# Side-chain swaps in a minibinder against an HNH domain-containing protein

The target was an HNH domain-containing protein from a Caulobacteraceae bacterium.

Target sequence: MSNKQRIVKALREQVWLTWMGKVYEAKCQTRWCKNIISVTNFQCGHNIPESKGGATTLGNLVPICNSCNASMSNTYTFDQWNKLHAPQDFRCCTLQ

Starting binder: SLRRLERAYRKVGRKYPEFSRDPQISMFFRRIRRLLRGSVDAPTEERILILIDRIERIAKSKQ

Computed backbone of the complex, before any changes:
């Protein structure tokens, strides 16, 4: 296991605990998304995309579902993504 | 530093009161209150500031 992979795991846990607290499940943090994420099944989305120099730090990571993370990709900041109106993609809002 | 964090928390609640009914904003305020009841060391302060920032960003997005 690479050193980078170990650091990401610890940071991932900090992201969940900061945003959600000691709970097992919560709603995706995209405001209009209804998907449920869990402490063991969520994605750390970058607000400022990594491709645009966004840091992999607690202040730049957001706990979101796989669908939101994939759709946001490197195209949107999370703030931009979060401002979009629902429904964006039927699969994002209805399939979890 | 606890009193400064509590003032920042109350300031954001006064500045954006219409957003206190937003479920996500309400959840973040609840999270902050829980963190403030415990020991507020440097890592906890950072977590609280991140949550305050999220509330502000959500409130601004609703105009």
């Amino acid at each position: 296991m690479s050193n980078k992979q170990r650091i990401v795991k610890a940071l991932r846990e900090q992201v969940w605990l900061t945003w959600m607290g000691k709970v097992y499940e919560a709603k995706c943090q995209t405001r209009w998304c209804k998907n449920i994420i869990s402490v063991t099944n969520f994605q750390c989305g970058h607000n400022i995309p990594e491709s645009k120099g966004g840091a992999t730090t607690l202040g730049n990571l957001v706990p979101i579902c796989n669908s939101c993370n994939a759709s946001m990709s490197n195209t949107y900041t999370f703030d931009q993504w979060n401002k979009l109106h629902a429904p964006q993609d039927f699969r994002c809002c209805t399939l979890q | 530093s606890l009193r400064r964090l509590e003032r920042a928390y109350r300031k954001v609640g006064r500045k954006y009161p219409e957003f206190s009914r937003d479920p996500q904003i309400s959840m973040f305020f609840r999270r902050i209150r829980r963190l403030l009841r415990g020991s507020v060391d440097a890592p906890t302060e950072e977590r609280i500031l991140i949550l305050i920032d999220r509330i502000e960003r959500i409130a601004k997005s609703k105009q």

All structures were computed, and the effect of each swap was inferred from the modelled interface rather than measured.

## Variant 1: p.Pro43Leu

Pro43, in the binder's third helix, had no steady contact with the target. Swapping it for leucine increased predicted affinity over the starting design, and the change was kept. Leu43 only grazed target Gln14 and Leu58, so the gain may have owed as much to leucine's preference for helices as to added packing.

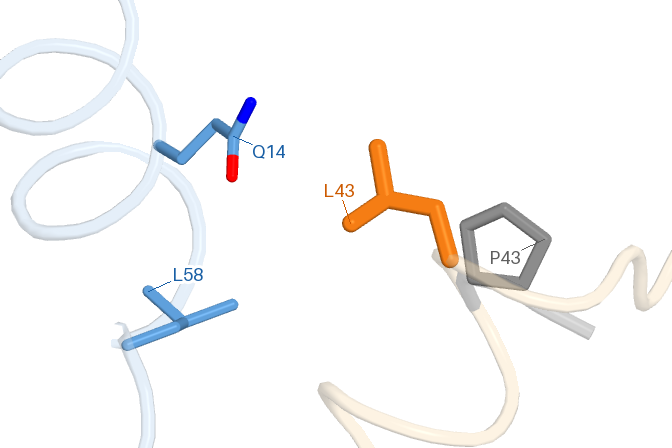
The p.Pro43Leu swap near target Gln14 and Leu58, with the old side chain in gray, the new one in orange and target residues in blue. Each close-up shows one of several predicted models, with close polar atoms joined by dashes; a bond that most other predictions lack is treated as absent in the text.

## Variant 2: p.Asp22His

Asp22, in a binder loop, formed a salt bridge with target Arg31. Histidine here was predicted to be highly damaging compared with the best design so far. His22 found no lasting partner, and binder Gln24 and Ile58 also lost their contacts with that arginine. The aspartate's negative charge probably held the flexible target side chain where other binder residues could reach it.

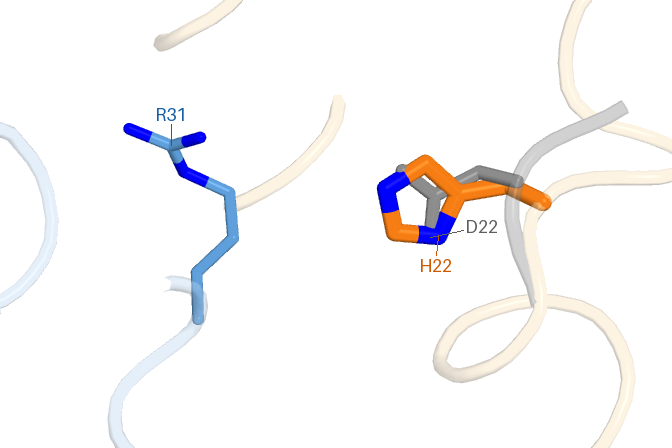
The p.Asp22His swap beside target Arg31.

## Variant 3: p.Arg47His

Histidine replaced Arg47 of the binder's third helix, which hydrogen-bonded to target Thr18 and lay against it. The result was a large predicted loss. No reliable binding pose emerged, leaving the new contacts unknown, but a short ring plausibly could not match arginine's reach.

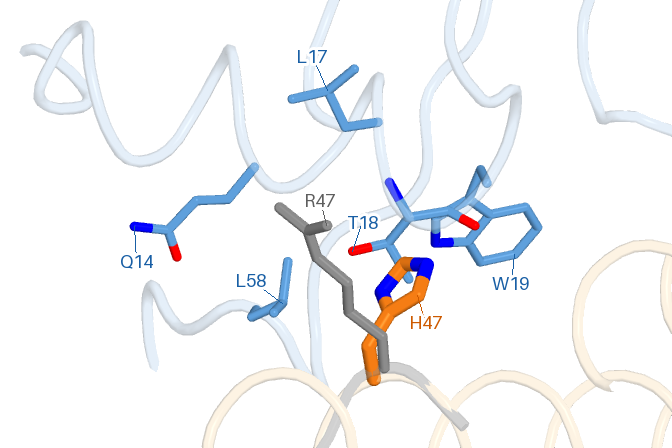
The p.Arg47His variant laid onto the earlier design's pose, with target Gln14, Leu17, Thr18, Trp19 and Leu58.

## Variant 4: p.Arg47Asn

Binder Arg47, the partner of target Thr18, was next swapped for asparagine. Predicted affinity decreased sharply, and the binder could not be placed with confidence. Asparagine can form hydrogen bonds, but its amide sits close to the backbone, which suggested that polarity alone was insufficient here.

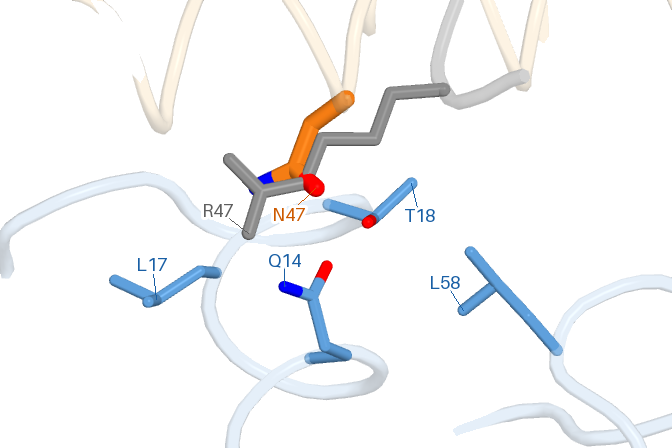
The p.Arg47Asn swap with target Gln14, Leu17, Thr18 and Leu58.

## Variant 5: p.Gly13Arg

Gly13 sat in the binder's first helix and made no consistent target contact. An arginine in its place was expected to enhance affinity, and it joined Leu43 in the best design so far. Arg13 did not engage the target either, so contacts did not explain the gain. Glycine tends to destabilize helices, and replacing it may have steadied the fold.

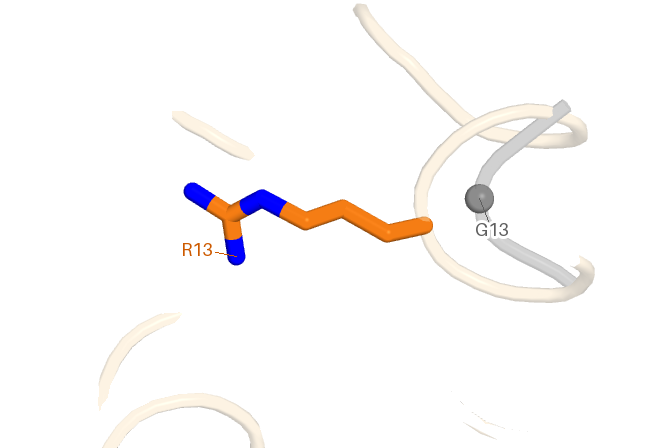
The p.Gly13Arg swap, with no target residue close enough to draw.

## Variant 6: p.Gln24His

From the binder's second helix, Gln24 hydrogen-bonded to the backbone and side chain of target Gln29 and to target Arg31. A swap to histidine was predicted to be strongly deleterious. The modelled complex was too uncertain to read. Glutamine's flexible amide can donate and accept hydrogen bonds at once, and a rigid ring probably could not meet this target loop with the same geometry.

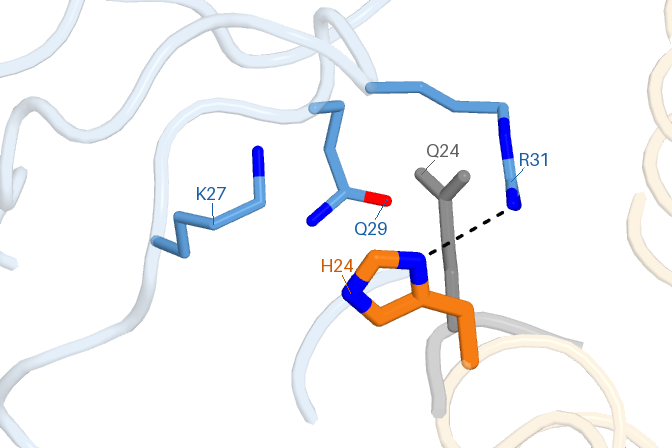
The p.Gln24His swap near target Lys27, Gln29 and Arg31.

## Variant 7: p.Phe28Ser

Serine took the place of Phe28, which rested against target Trp19 from the binder's second helix. This swap was expected to reduce affinity greatly. Ser28 made no stable contact, and binder Gln24 lost its hydrogen bonds to the side chains of target Gln29 and Arg31, packing against the latter instead. The salt bridge from binder Arg54 to target Asp79 also disappeared. The aromatic ring thus seemed to support the polar contacts around it.

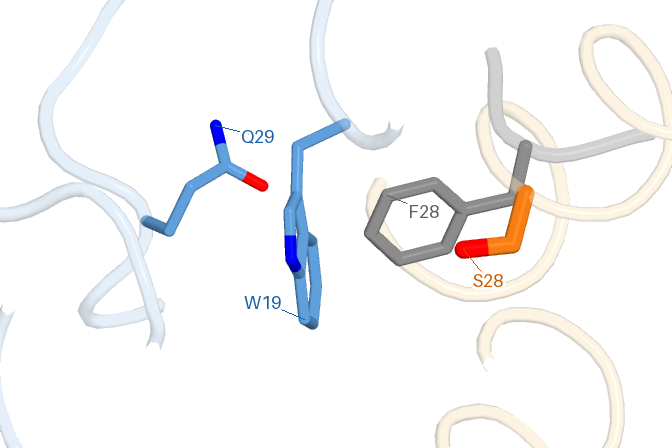
The p.Phe28Ser swap with target Trp19 and Gln29.

## Variant 8: p.Arg47Gln

Glutamine was tried in place of binder Arg47, which both packed against and hydrogen-bonded to target Thr18. A steep predicted loss followed, with no dependable pose. Although longer than asparagine, glutamine is still shorter than arginine and is uncharged, and either difference could have mattered.

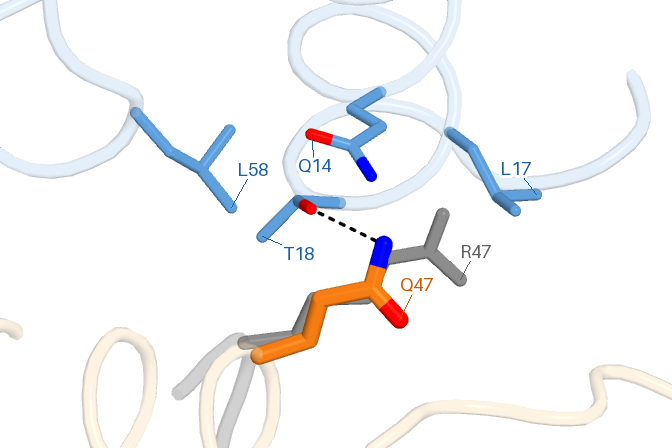
The p.Arg47Gln swap among target Gln14, Leu17, Thr18 and Leu58.

## Variant 9: p.Arg57His

Arg57, in the binder's third helix, made a salt bridge with target Asp79. With histidine there, predicted affinity decreased, though less severely than with the earlier histidine swaps. His57 still hydrogen-bonded to Asp79 and lay against it. A mostly neutral ring apparently made up for only part of the lost charge pairing.

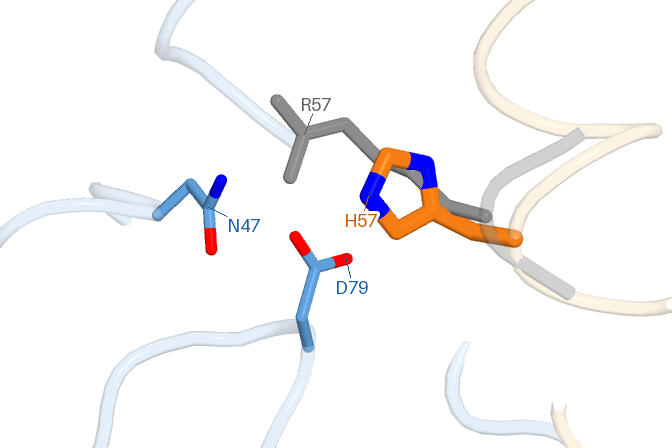
The p.Arg57His swap near target Asn47 and Asp79.

## Variant 10: p.Ile50Met

Methionine replaced Ile50, which sat against target Leu58 and Gly59 from the binder's third helix. The swap was predicted to be very damaging, and the binder's placement became uncertain. Both residues are hydrophobic, so shape was the likelier issue: compact, branched isoleucine may have fitted this surface better than a long, flexible chain.

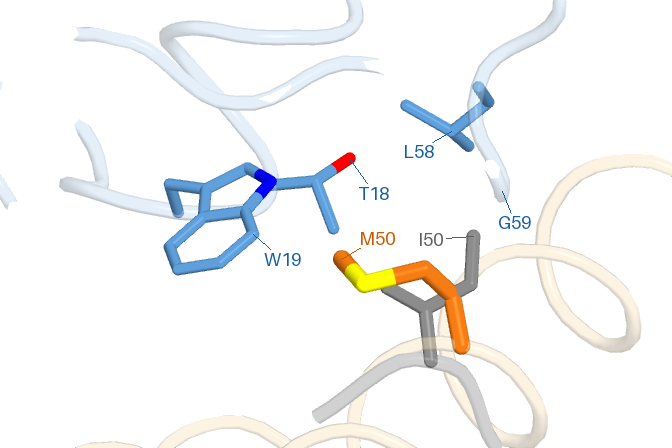
The p.Ile50Met swap with target Thr18, Trp19, Leu58 and Gly59.

## Variant 11: p.Arg54Tyr

Arg54 of the binder's third helix packed against target Trp19 and Phe78 while forming a salt bridge with target Asp79. Tyrosine at this position brought a large predicted loss. There was no trustworthy pose to inspect. Tyrosine might suit aromatic neighbours, but it offers the aspartate no positive charge, and its stiff ring may have fitted poorly.

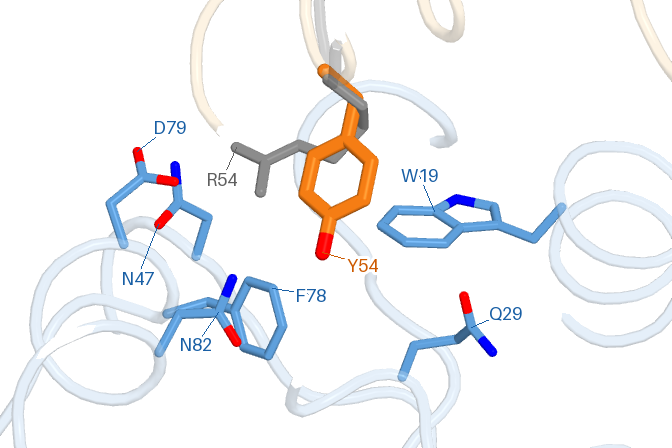
The p.Arg54Tyr variant laid onto the earlier design's pose, with target residues including Trp19, Phe78 and Asp79.

## Variant 12: p.Lys62Leu

Lys62, near the end of the binder's third helix, had no steady partner, although in the starting design it lay close to the like charge of target Arg31. Leucine here was predicted to be advantageous and was carried forward with Arg13 and Leu43. Leu62 just brushed target Arg31, while the binder's own Arg31 gained packing against target Met20. Relief of charge repulsion was a plausible reason for the gain.

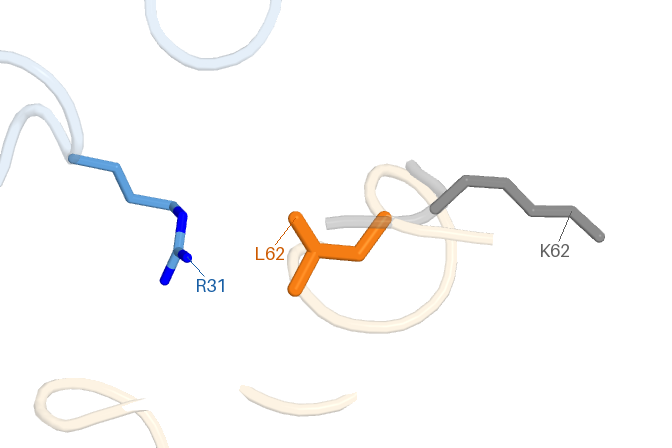
The p.Lys62Leu swap beside target Arg31.

## Variant 13: p.Leu62Trp

The binder's new Leu62, in light contact with target Arg31, was swapped for tryptophan. Predicted affinity decreased relative to the best design so far. Trp62 likewise only skimmed the arginine, and binder Arg54 gained packing against target Phe78, so the contacts gave no clear cause. The larger ring may simply have had nowhere to bury itself.

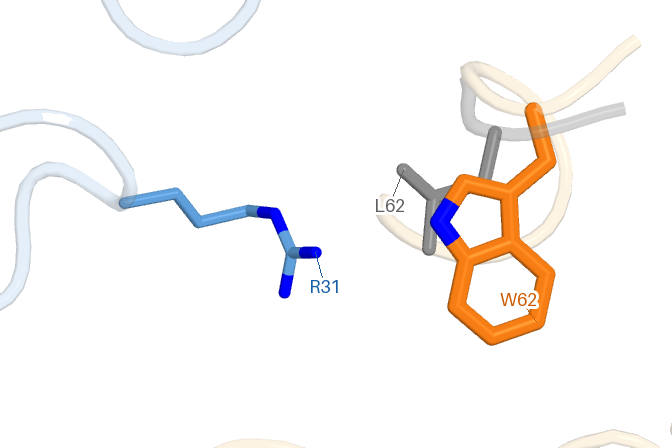
The p.Leu62Trp swap next to target Arg31.

## Variant 14: p.Phe28Trp

Binder Phe28, the packing partner of target Trp19, was changed to tryptophan. This was predicted to be severely deleterious. Trp28 kept that packing and added a hydrogen bond to target Gln29, while binder Arg31 lost its packing against target Met20. These changes hardly accounted for so large a loss, but together with the serine variant they suggested a site sized for phenylalanine.

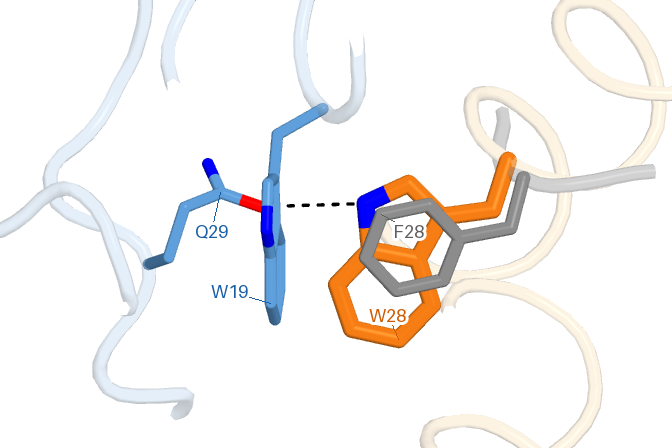
The p.Phe28Trp swap near target Trp19 and Gln29.

## Variant 15: p.Arg37Glu

Glutamate reversed the charge of Arg37, a residue in the binder's second helix with no regular target contact. The swap was predicted to be neutral and was not kept. Glu37 also stayed clear of the target, which probably explained the tolerance. Binder Arg54 picked up packing against target Phe78 without evident benefit.

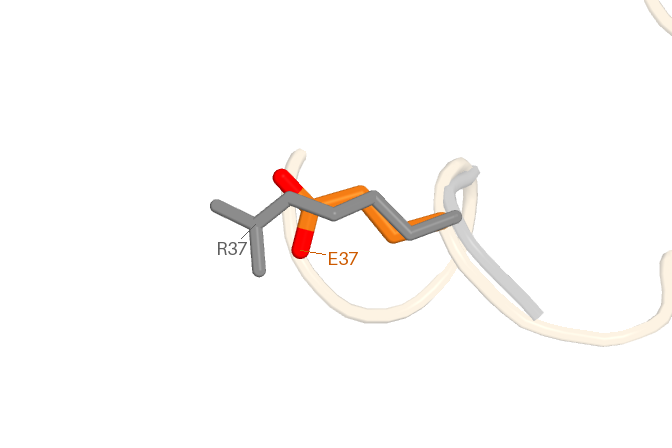
The p.Arg37Glu swap, with no target residue near enough to be shown.

## Variant 16: p.Arg54Lys

Lysine replaced binder Arg54, which lay against target Trp19 and paired with target Asp79. Despite preserving the charge, the swap was expected to reduce affinity sharply. Lys54 still touched Trp19 but formed no salt bridge, and binder Arg31 no longer packed against target Met20. Taken with the tyrosine variant, this implied a need for arginine's reach and broad, charged guanidinium group.

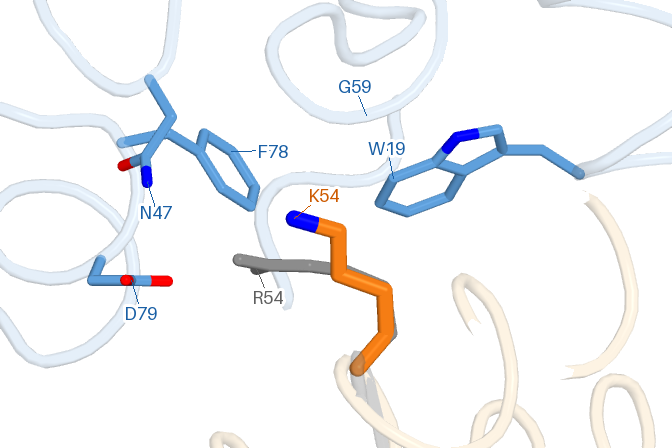
The p.Arg54Lys swap with target Trp19, Asn47, Gly59, Phe78 and Asp79.

## Variant 17: p.Glu46Trp

Glu46, in the binder's third helix, leaned on target Leu58. Swapping it for tryptophan gave a predicted loss. Trp46 met the same leucine without finding new partners, and the packing between binder Arg31 and target Met20 was lost. The extra bulk may have shifted how the binder sat.

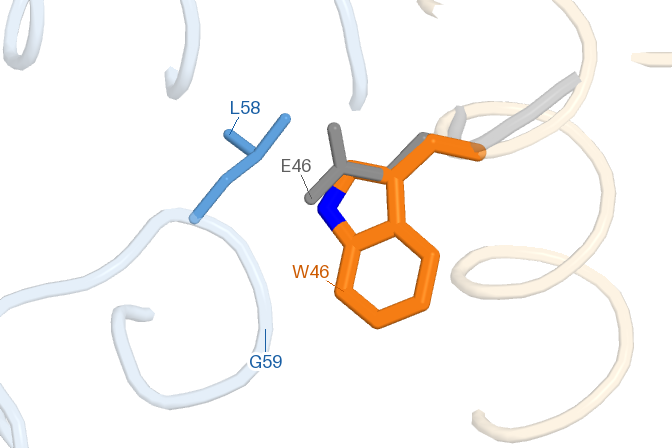
The p.Glu46Trp swap near target Leu58 and Gly59.

## Variant 18: p.Arg47Asn in a different background

Asparagine was tried again at binder position 47, now with Arg13 and Leu62 present. In this design, Arg47 hydrogen-bonded to target Gln14 and Thr18 and packed against the latter. The swap was again predicted to be highly damaging and left the pose unresolved. Gains elsewhere apparently could not compensate for the arginine's contacts.

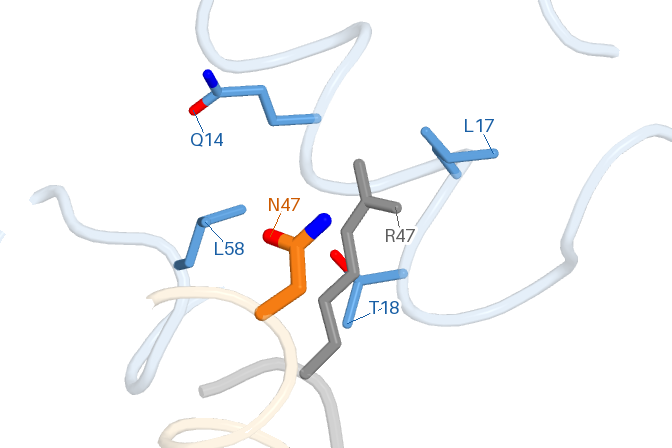
The p.Arg47Asn swap beside target Gln14, Leu17, Thr18 and Leu58.

## The final design

The best design overall was variant 12, carrying p.Gly13Arg/p.Pro43Leu/p.Lys62Leu. It showed a large predicted gain over the start, and its interface was modelled with confidence.

Final binder: SLRRLERAYRKVRRKYPEFSRDPQISMFFRRIRRLLRGSVDALTEERILILIDRIERIAKSLQ

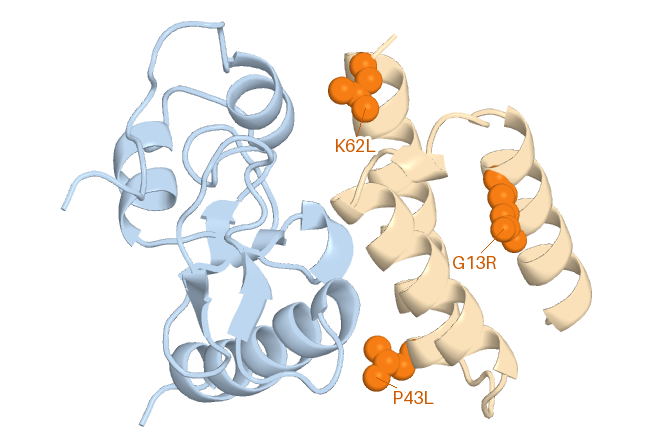
The whole final complex, with the target in pale blue, the binder in pale orange and the side chains that differ from the start as orange spheres.

## What this target wants from a binder

Along the binder's third helix, the predictions favored arginine at 47 to reach target Gln14 and Thr18, branched isoleucine at 50 against target Leu58 and Gly59, and arginines at 54 and 57 to pair with target Asp79. They also favored phenylalanine at binder position 28, which shared target Trp19 with binder Arg54. The target loop bearing Gln29 and Arg31 was best served by aspartate's charge at binder position 22 and glutamine's amide at 24. Binder Arg31, Leu51, Ile58 and Ser61 also lined the interface but were never varied.

The predicted gains all arose at positions with little or no target contact, and favored replacing glycine or proline in the binder's helices and removing a positive charge near target Arg31. The predictions argued against shortening the interface arginines, even to lysine at 54, against shrinking binder Phe28, and against tryptophan at binder positions 28, 46 and 62, where extra bulk lowered predicted affinity even though the local contact survived.